The target is the bacterial putative septation protein SpoVG.

Target sequence: MEITDVKVFPVEEERLKAYVTIIIDNCFLVREIKVINGNSGYFVAMPSKKRKDGTYRDLAHPINQDTRDRLEKVIMDAYWKRMEEIKKEPAGEVKQEKGENSEPEPELAH

Starting binder sequence: SEKLEKLKSAIGDAEYKLDQLKNFVKQAKKNGPHPYEESMEDYNDFKYYINSAEYYYKKYKDVNKKLAKKLKKIIKEQKKLLKEFLKIILSQ

Backbone model:
């Protein structure tokens, strides 16, 4: 399995730092991956759905450590690269465009 | 420094998953668990997340003693809650 494309959509929020879309093997797209500035460090959260009872269930996630390591490395490298590009474009035509979806922010408060 | 950042990331993720699991247990106690098959999917997901946190603990525990102890404490609490969640599922 190979991550063949990564798109990072940074946001101007304290904890949620970006939405991320990936393409796997040039043929499968996953949206709504998140980069979160957690209390102890940045981490990657998988797309999730809030159930009626208020619990959040991941819709997609790695099932082994090697895949998790590779996925998270690719995503975090792309995130920091995007943040460096933004620094180099100071008076900004580069807007932090984000797609708000129907899922509420509460999953980011964990 | 790279290893330290990975240990911090593992702690952040583990804290996030711990809070999710707390809510799963709370809601299962309050409203009853979801049907068995769906609940076992959730159980297996959290078992994976706990195993993943243990993997990072073992890999990076020598990088920083204080942070390694923090991650180990989080994992212990996750395991306790996962056992409680399973008991609720099996009591249906």
């Amino acid at each position: 399995m190979e991550i063949t494309d990564v798109k990072v959509f940074p946001v101007e929020e304290e904890r949620l730092k970006a939405y991320v879309t990936i393409i796997i093997d040039n043929c499968f797209l996953v949206r709504e991956i998140k980069v979160i500035n957690g209390n102890s460090g940045y981490f990657v959260a998988m797309p999730s759905k809030k159930r009626k009872d208020g619990t959040y269930r991941d819709l997609a996630h790695p099932i082994n450590q090697d895949t998790r390591d590779r996925l998270e490395k690719v995503i975090m490298d792309a995130y920091w690269k995007r943040m460096e590009e933004i620094k180099k474009e100071p008076a900004g035509e580069v807007k932090q465009e984000k797609g708000e979806n129907s899922e509420p922010e509460p999953e980011l408060a964990h | 420094s790279e290893k330290l950042e990975k240990l911090k990331s593992a702690i952040g993720d583990a804290e996030y998953k711990l809070d999710q699991l707390k809510n799963f247990v709370k809601q299962a106690k309050k409203n009853g668990p979801h049907p068995y098959e769906e609940s076992m999917e959730d159980y297996n997901d959290f078992k994976y997340y706990i195993n993943s946190a243990e993997y990072y603990y073992k890999k990076y525990k020598d990088v920083n003693k204080k942070l390694a102890k923090k991650l180990k404490k989080i994992i212990k609490e996750q395991k306790k809650l996962l056992k409680e969640f399973l008991k609720i599922i099996l009591s249906q």

Every structure and outcome here is a computed prediction, and no affinity has been measured.

## Design 1: E41I

Q: The template is the best design so far, for now the starting binder. Its Glu41, in helix 2, forms a salt bridge with the target's Arg57. What does E41I do?

A: It brings a predicted loss, so the template stays. Ile41 finds no lasting partner, and the binder's Glu38 loses its backbone hydrogen bond to Arg57. A hydrocarbon side chain probably cannot replace the acid beside this arginine.

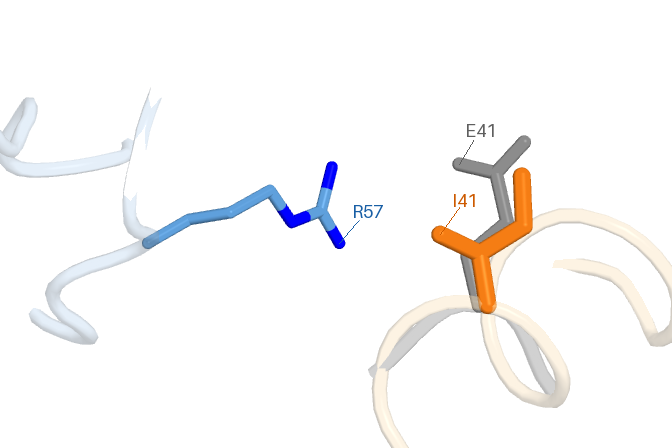
E41I is shown near Arg57, with the old side chain gray, the new one orange and target residues blue. Here and below, any dashes link polar atoms that lie close in one sampled model; only those that persist from model to model count as bonds in the text.

## Design 2: Y55N

Q: The binder's Tyr55, in helix 2, rests against the target's Gln65 and hydrogen-bonds to Asp69. How does Y55N fare?

A: The prediction is essentially unchanged, and the edit is not kept. Asn55 gives up Asp69 but touches and hydrogen-bonds to Gln65, suggesting that the ring is dispensable.

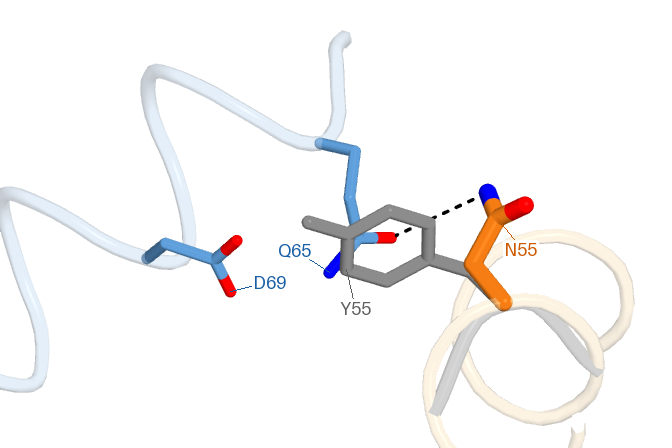
Y55N is shown with the target's Gln65 and Asp69.

## Design 3: Y16F

Q: In helix 1, the binder's Tyr16 lies against the target's Ile36, Phe43 and Ala45. What follows when Y16F removes its hydroxyl?

A: Neither a predicted gain nor a loss follows, and Tyr16 stays. Phe16 keeps Phe43 and trades the other partners for Leu108 in the target's tail. The ring seems to matter more than the hydroxyl.

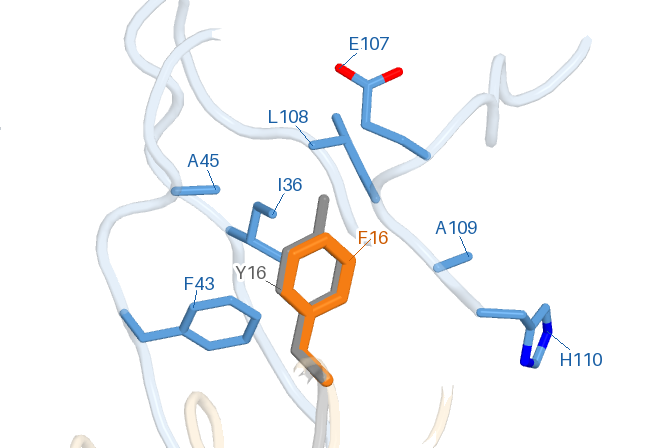
Y16F is shown with the target's Ile36, Phe43, Ala45 and tail residues including Leu108.

## Design 4: Q20H, F24Q, Y55L

Q: The binder's Gln20 only grazes the target's Tyr56, while Phe24, a turn along helix 1, covers Thr55 and Tyr56. Binder Tyr55 meets the target's Gln65 and Asp69. What do Q20H, F24Q and Y55L do together?

A: They give a predicted gain, and this becomes the template. His20 now lies against the target's Tyr56, Gln24 keeps Thr55, and Leu55 keeps Gln65. Histidine may supply the ring contact that Phe24 gave up, but no single edit can be credited. The gain comes even though the binder's Lys17 leaves the target's Asp58 and sits near the like-charged Arg68.

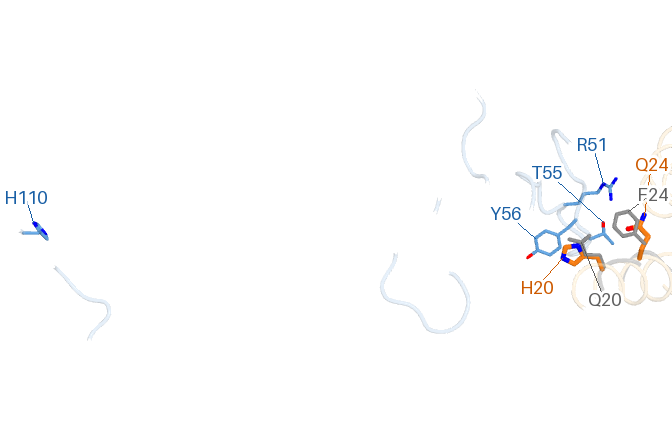
F24Q and Q20H are shown with the target's Arg51, Thr55, Tyr56 and His110.

## Design 5: I11S, S52H, Y56K

Q: The binder's Ile11 touches the target's Ser40. In helix 2, Ser52 hydrogen-bonds to the target's Gln65 and Arg68, and binder Tyr56 spans Gln65, Arg68 and Asp69. How do I11S, S52H and Y56K compare?

A: The result is a predicted loss, and the template stands. His52 adds a hydrogen bond to the target's Glu72, and Lys56 pairs with Asp69 and Glu72. However, Ser11 hardly reaches Ser40, and the binder's Asp45 and Tyr49 no longer nestle against target His61. The new polar links may not repay the lost packing.

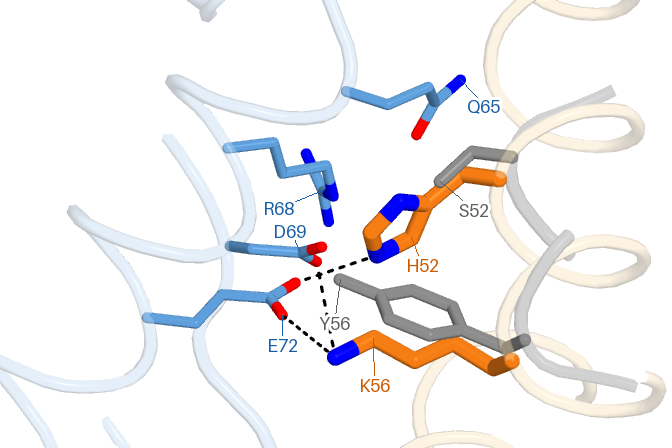
S52H and Y56K are shown with the target's Gln65, Arg68, Asp69 and Glu72.

## Design 6: D13K

Q: The binder's Asp13, in helix 1, sits against the target's Phe43 and forms a salt bridge with Arg68. What happens when D13K reverses its charge?

A: A predicted loss rules the edit out. Lys13 keeps Phe43, hydrogen-bonds to the target's Val44 backbone and pairs with Glu72, but it also places a positive charge beside Arg68. Exchanging attraction for repulsion there is the likely cost.

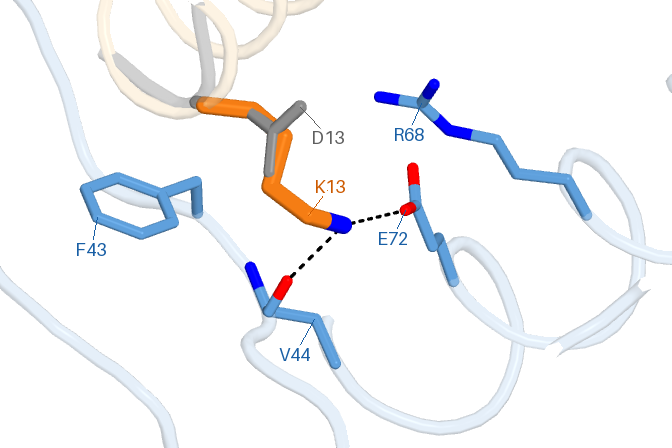
D13K is shown with the target's Phe43, Val44, Arg68 and Glu72.

## Design 7: K17R, D42P, L55Y

Q: The binder's Lys17 is near the target's Arg68, Asp42 in helix 2 bridges to Arg51 and Arg57, and Leu55 touches Gln65. What comes of K17R, D42P and L55Y?

A: The predicted loss is large, and none is kept. Arg17 pairs with the target's Asp58 and Tyr55 regains Asp69, but Pro42 holds nothing steadily, and the binder's His34 lets go of Arg51 and Asp53. Proline is the main suspect, since it removes an acid and tends to disrupt helices, though it is not tested alone.

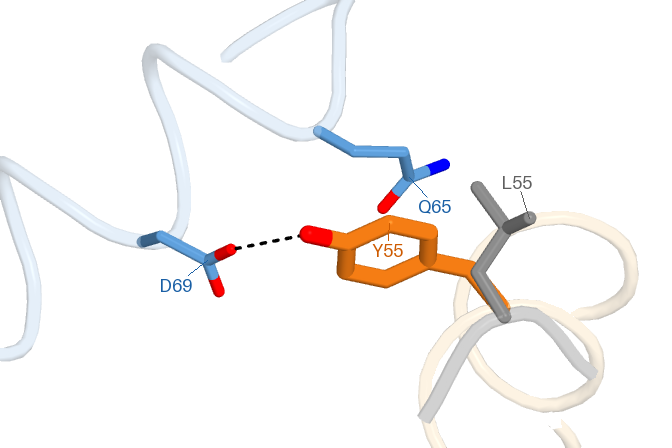
L55Y is shown with the target's Gln65 and Asp69.

## Design 8: S52D

Q: The binder's Ser52 hydrogen-bonds to the target's Gln65 and Arg68. How does S52D perform beside that arginine?

A: It registers a predicted loss, so Ser52 remains. Asp52 does form a salt bridge with Arg68, but in helix 1 the binder's Ser9 and Glu15 lose their hydrogen bonds to the target's Tyr42 backbone and Ser40. Together with design 5, this hints that anything bigger than serine shifts the fit.

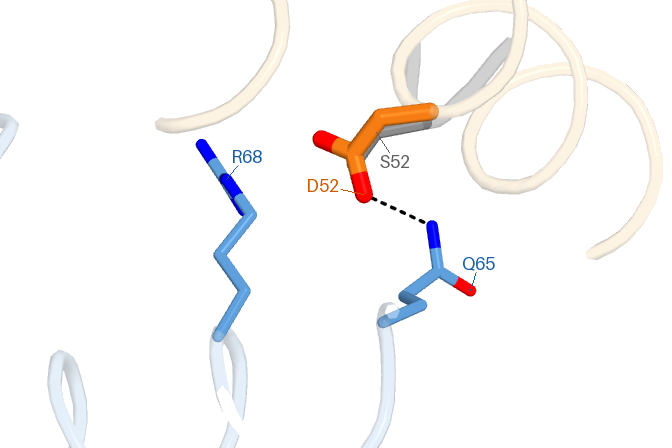
S52D is shown with the target's Gln65 and Arg68.

## Design 9: S9N, H34K, L55Y

Q: The binder's Ser9 hydrogen-bonds to the target's Tyr42 backbone. His34, in a binder loop, leans on Arg51 and hydrogen-bonds to Asp53, while Leu55 touches Gln65. What is the effect of S9N, H34K and L55Y?

A: Together they produce a predicted loss and are dropped. Asn9 and Tyr55 keep the same partners. Lys34 pairs with Asp53 and hydrogen-bonds to target Thr55, but brings its charge close to Arg51. That repulsion could contribute, although the edits are not separated.

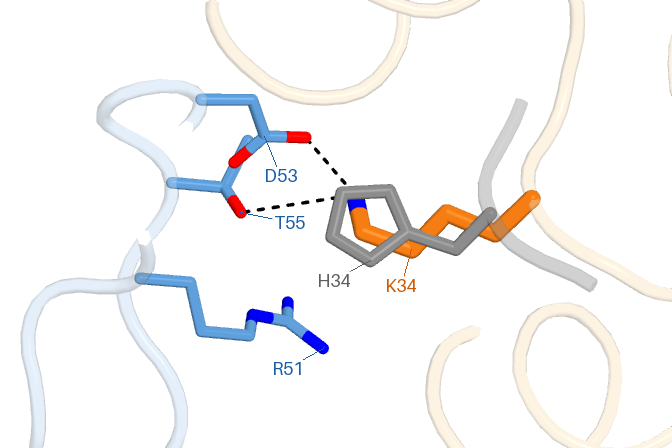
H34K is shown with the target's Arg51, Asp53 and Thr55.

## Design 10: G12D, D13K, Y49F

Q: The binder's Gly12, in helix 1, skims the target's Ser40, Gly41 and Phe43, and Asp13 pairs with Arg68. Tyr49, in helix 2, hydrogen-bonds to Asp58 and contacts His61 and Arg68. Where do G12D, D13K and Y49F lead?

A: They lead to a large predicted loss, leaving the template as it is. Asp12 hydrogen-bonds to the target backbone from Asn39 to Gly41, but Lys13 abandons the Arg68 bridge and Phe49 retains only a faint touch on Arg68. D13K is already unfavorable alone, and the other edits' shares are unknown.

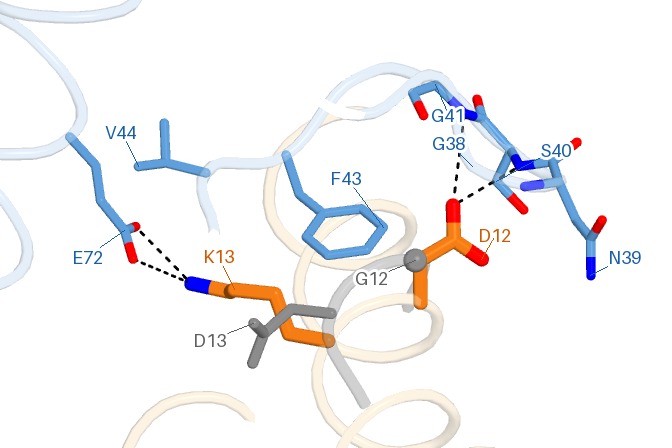
G12D and D13K are shown with the target's Gly38 to Gly41, Phe43, Val44 and Glu72.

## Design 11: G12S

Q: With no side chain, the binder's Gly12 makes only glancing contact with the target's Ser40, Gly41 and Phe43. What does G12S do alone?

A: It earns a predicted gain and becomes the template. Ser12 fits against the target's Gly38 and Phe43 and hydrogen-bonds to the backbone of Ser40 and Gly41. A small hydroxyl side chain probably fills the gap while satisfying the loop's exposed backbone.

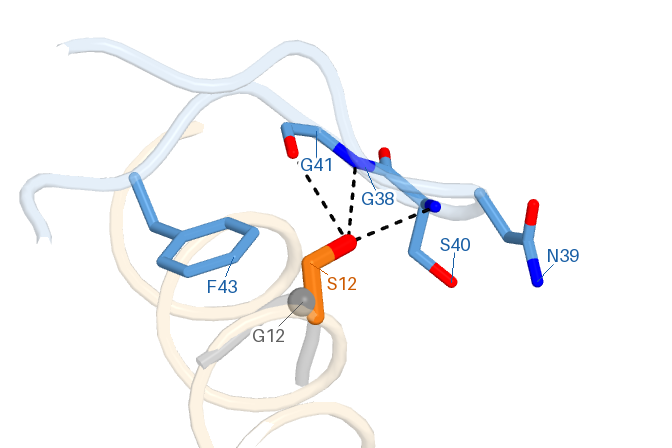
G12S is shown with the target's Gly38 to Gly41 and Phe43.

## Design 12: E41A, D45E, Y49N

Q: Along helix 2, the binder's Glu41 pairs with the target's Arg57, Asp45 hydrogen-bonds to His61, and Tyr49 reaches Asp58, His61 and Arg68. How do E41A, D45E and Y49N fare?

A: The set is discarded with a predicted loss. Ala41 scarcely meets Arg57, Glu45 leaves His61 for the like-charged Asp58, bonding to its backbone, and Asn49 holds only Arg68. Any of these could contribute, and the missing Arg57 bridge echoes design 1.

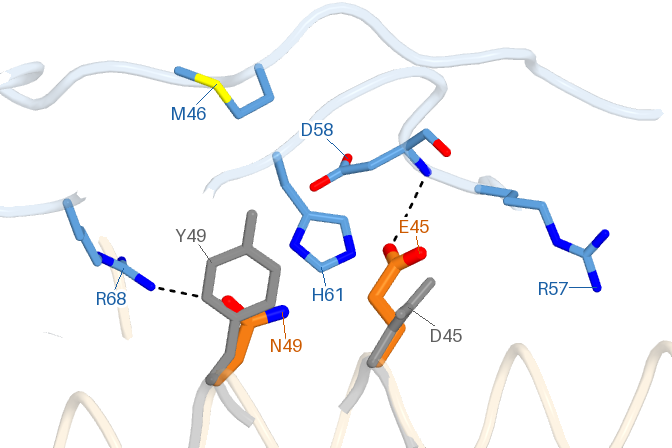
Y49N and D45E are shown with the target's Met46, Arg57, Asp58, His61 and Arg68.

## Design 13: Q27E

Q: The binder's Gln27, late in helix 1, rests on the target's Thr55. What does Q27E change?

A: The prediction stays about level, and Gln27 is retained. Glu27 keeps Thr55 while sitting near the target's negative Asp53. Water at this edge of the interface may soften the repulsion.

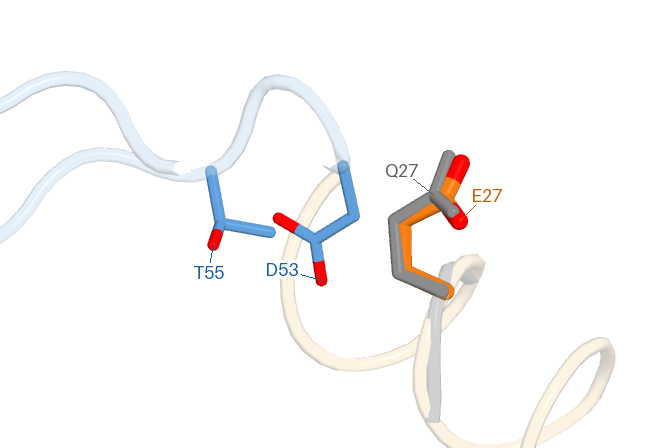
Q27E is shown with the target's Asp53 and Thr55.

## Design 14: D13M, Y16R, Y49F

Q: The binder's Asp13 pairs with the target's Arg68, Tyr16 covers Ile36, Phe43 and Ala45, and Tyr49 contacts Asp58, His61 and Arg68. What results from D13M, Y16R and Y49F?

A: A large predicted loss results, and the template holds. Met13 and Arg16 keep only Phe43, and Phe49 only His61. Losing a salt bridge, hydrophobic cover and the Asp58 hydrogen bond at once probably explains the size.

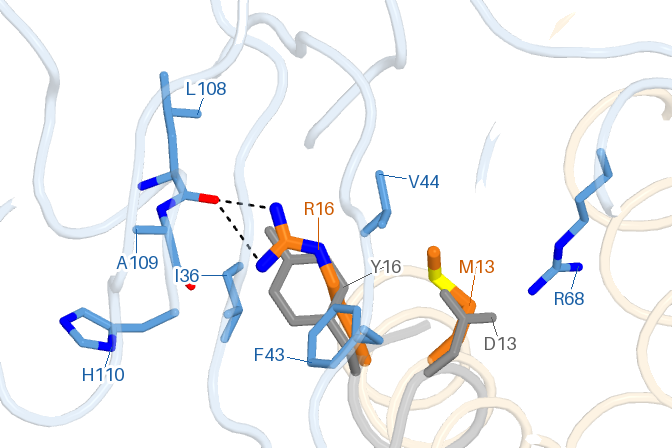
Y16R and D13M are shown with target residues including Ile36, Phe43, Val44 and Arg68.

## Design 15: L55I

Q: The binder's Leu55 lies against the target's Gln65. How does its isomer do in L55I?

A: No appreciable change is predicted, so Leu55 stays. Ile55 keeps Gln65, although the binder's Tyr56 sits less closely against Arg68 and Asp69. Position 55 again looks tolerant.

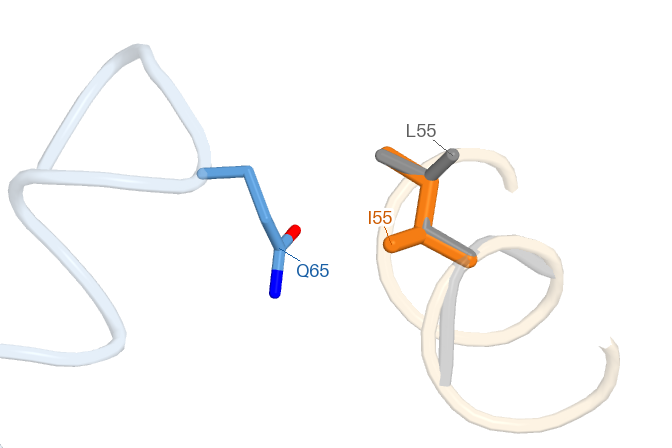
L55I is shown with the target's Gln65.

## Design 16: S12G, H20Q, Q24F

Q: The binder's Ser12 bonds to the target's Ser40 and Gly41 backbone, His20 meets target Tyr56, and Gln24 touches Thr55. What happens when S12G, H20Q and Q24F restore the starting residues?

A: The reversal is a predicted loss and is not adopted. Phe24 regains the target's Tyr56, but Gln20 hardly reaches it, and Gly12 loses the loop hydrogen bonds. This agrees with design 11, while leaving the separate roles of positions 20 and 24 unresolved.

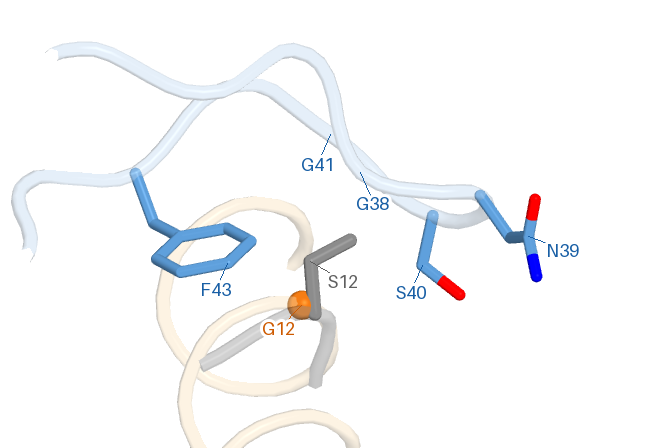
S12G is shown with the target's Gly38 to Gly41 and Phe43.

## What the predictions favor

The best overall is design 11, carrying G12S, Q20H, F24Q and Y55L. It shows a large predicted gain over the start, and its interface is modelled with confidence.

Final binder sequence: SEKLEKLKSAISDAEYKLDHLKNQVKQAKKNGPHPYEESMEDYNDFKYYINSAELYYKKYKDVNKKLAKKLKKIIKEQKKLLKEFLKIILSQ

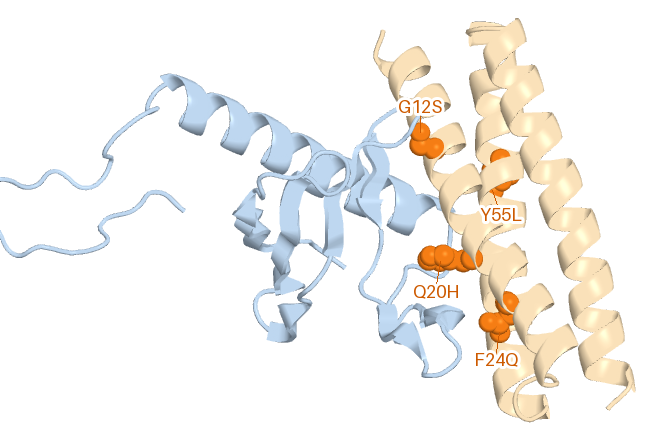
The final complex is shown with the target pale blue, the binder pale orange and side chains that differ from the start as orange spheres.

On binder helix 1, the predictions favor serine at 12 for the target's Ser40 and Gly41 backbone, an acid at 13 for Arg68, and an aromatic ring at 16 against Phe43. His20 and Gln24 suit the target's Tyr56 and Thr55, though they are supported only as part of a group.

On binder helix 2, they favor an acid at 41 for the target's Arg57 and a small, neutral serine at 52. Combined edits also support keeping Asp42 for Arg51 and Arg57, Asp45 for His61, and tyrosines at 49 and 56. The binder's Tyr48 lines the target's Pro62 to Asn64 but is never edited. Binder positions 27 and 55 tolerate the single edits tried.

The predictions argue against removing the acids that face the target's arginines, placing lysine at binder position 13, and, less certainly, lysine at 34 or proline within helix 2. A new salt bridge is not enough by itself, as several designs form one and still show a predicted loss.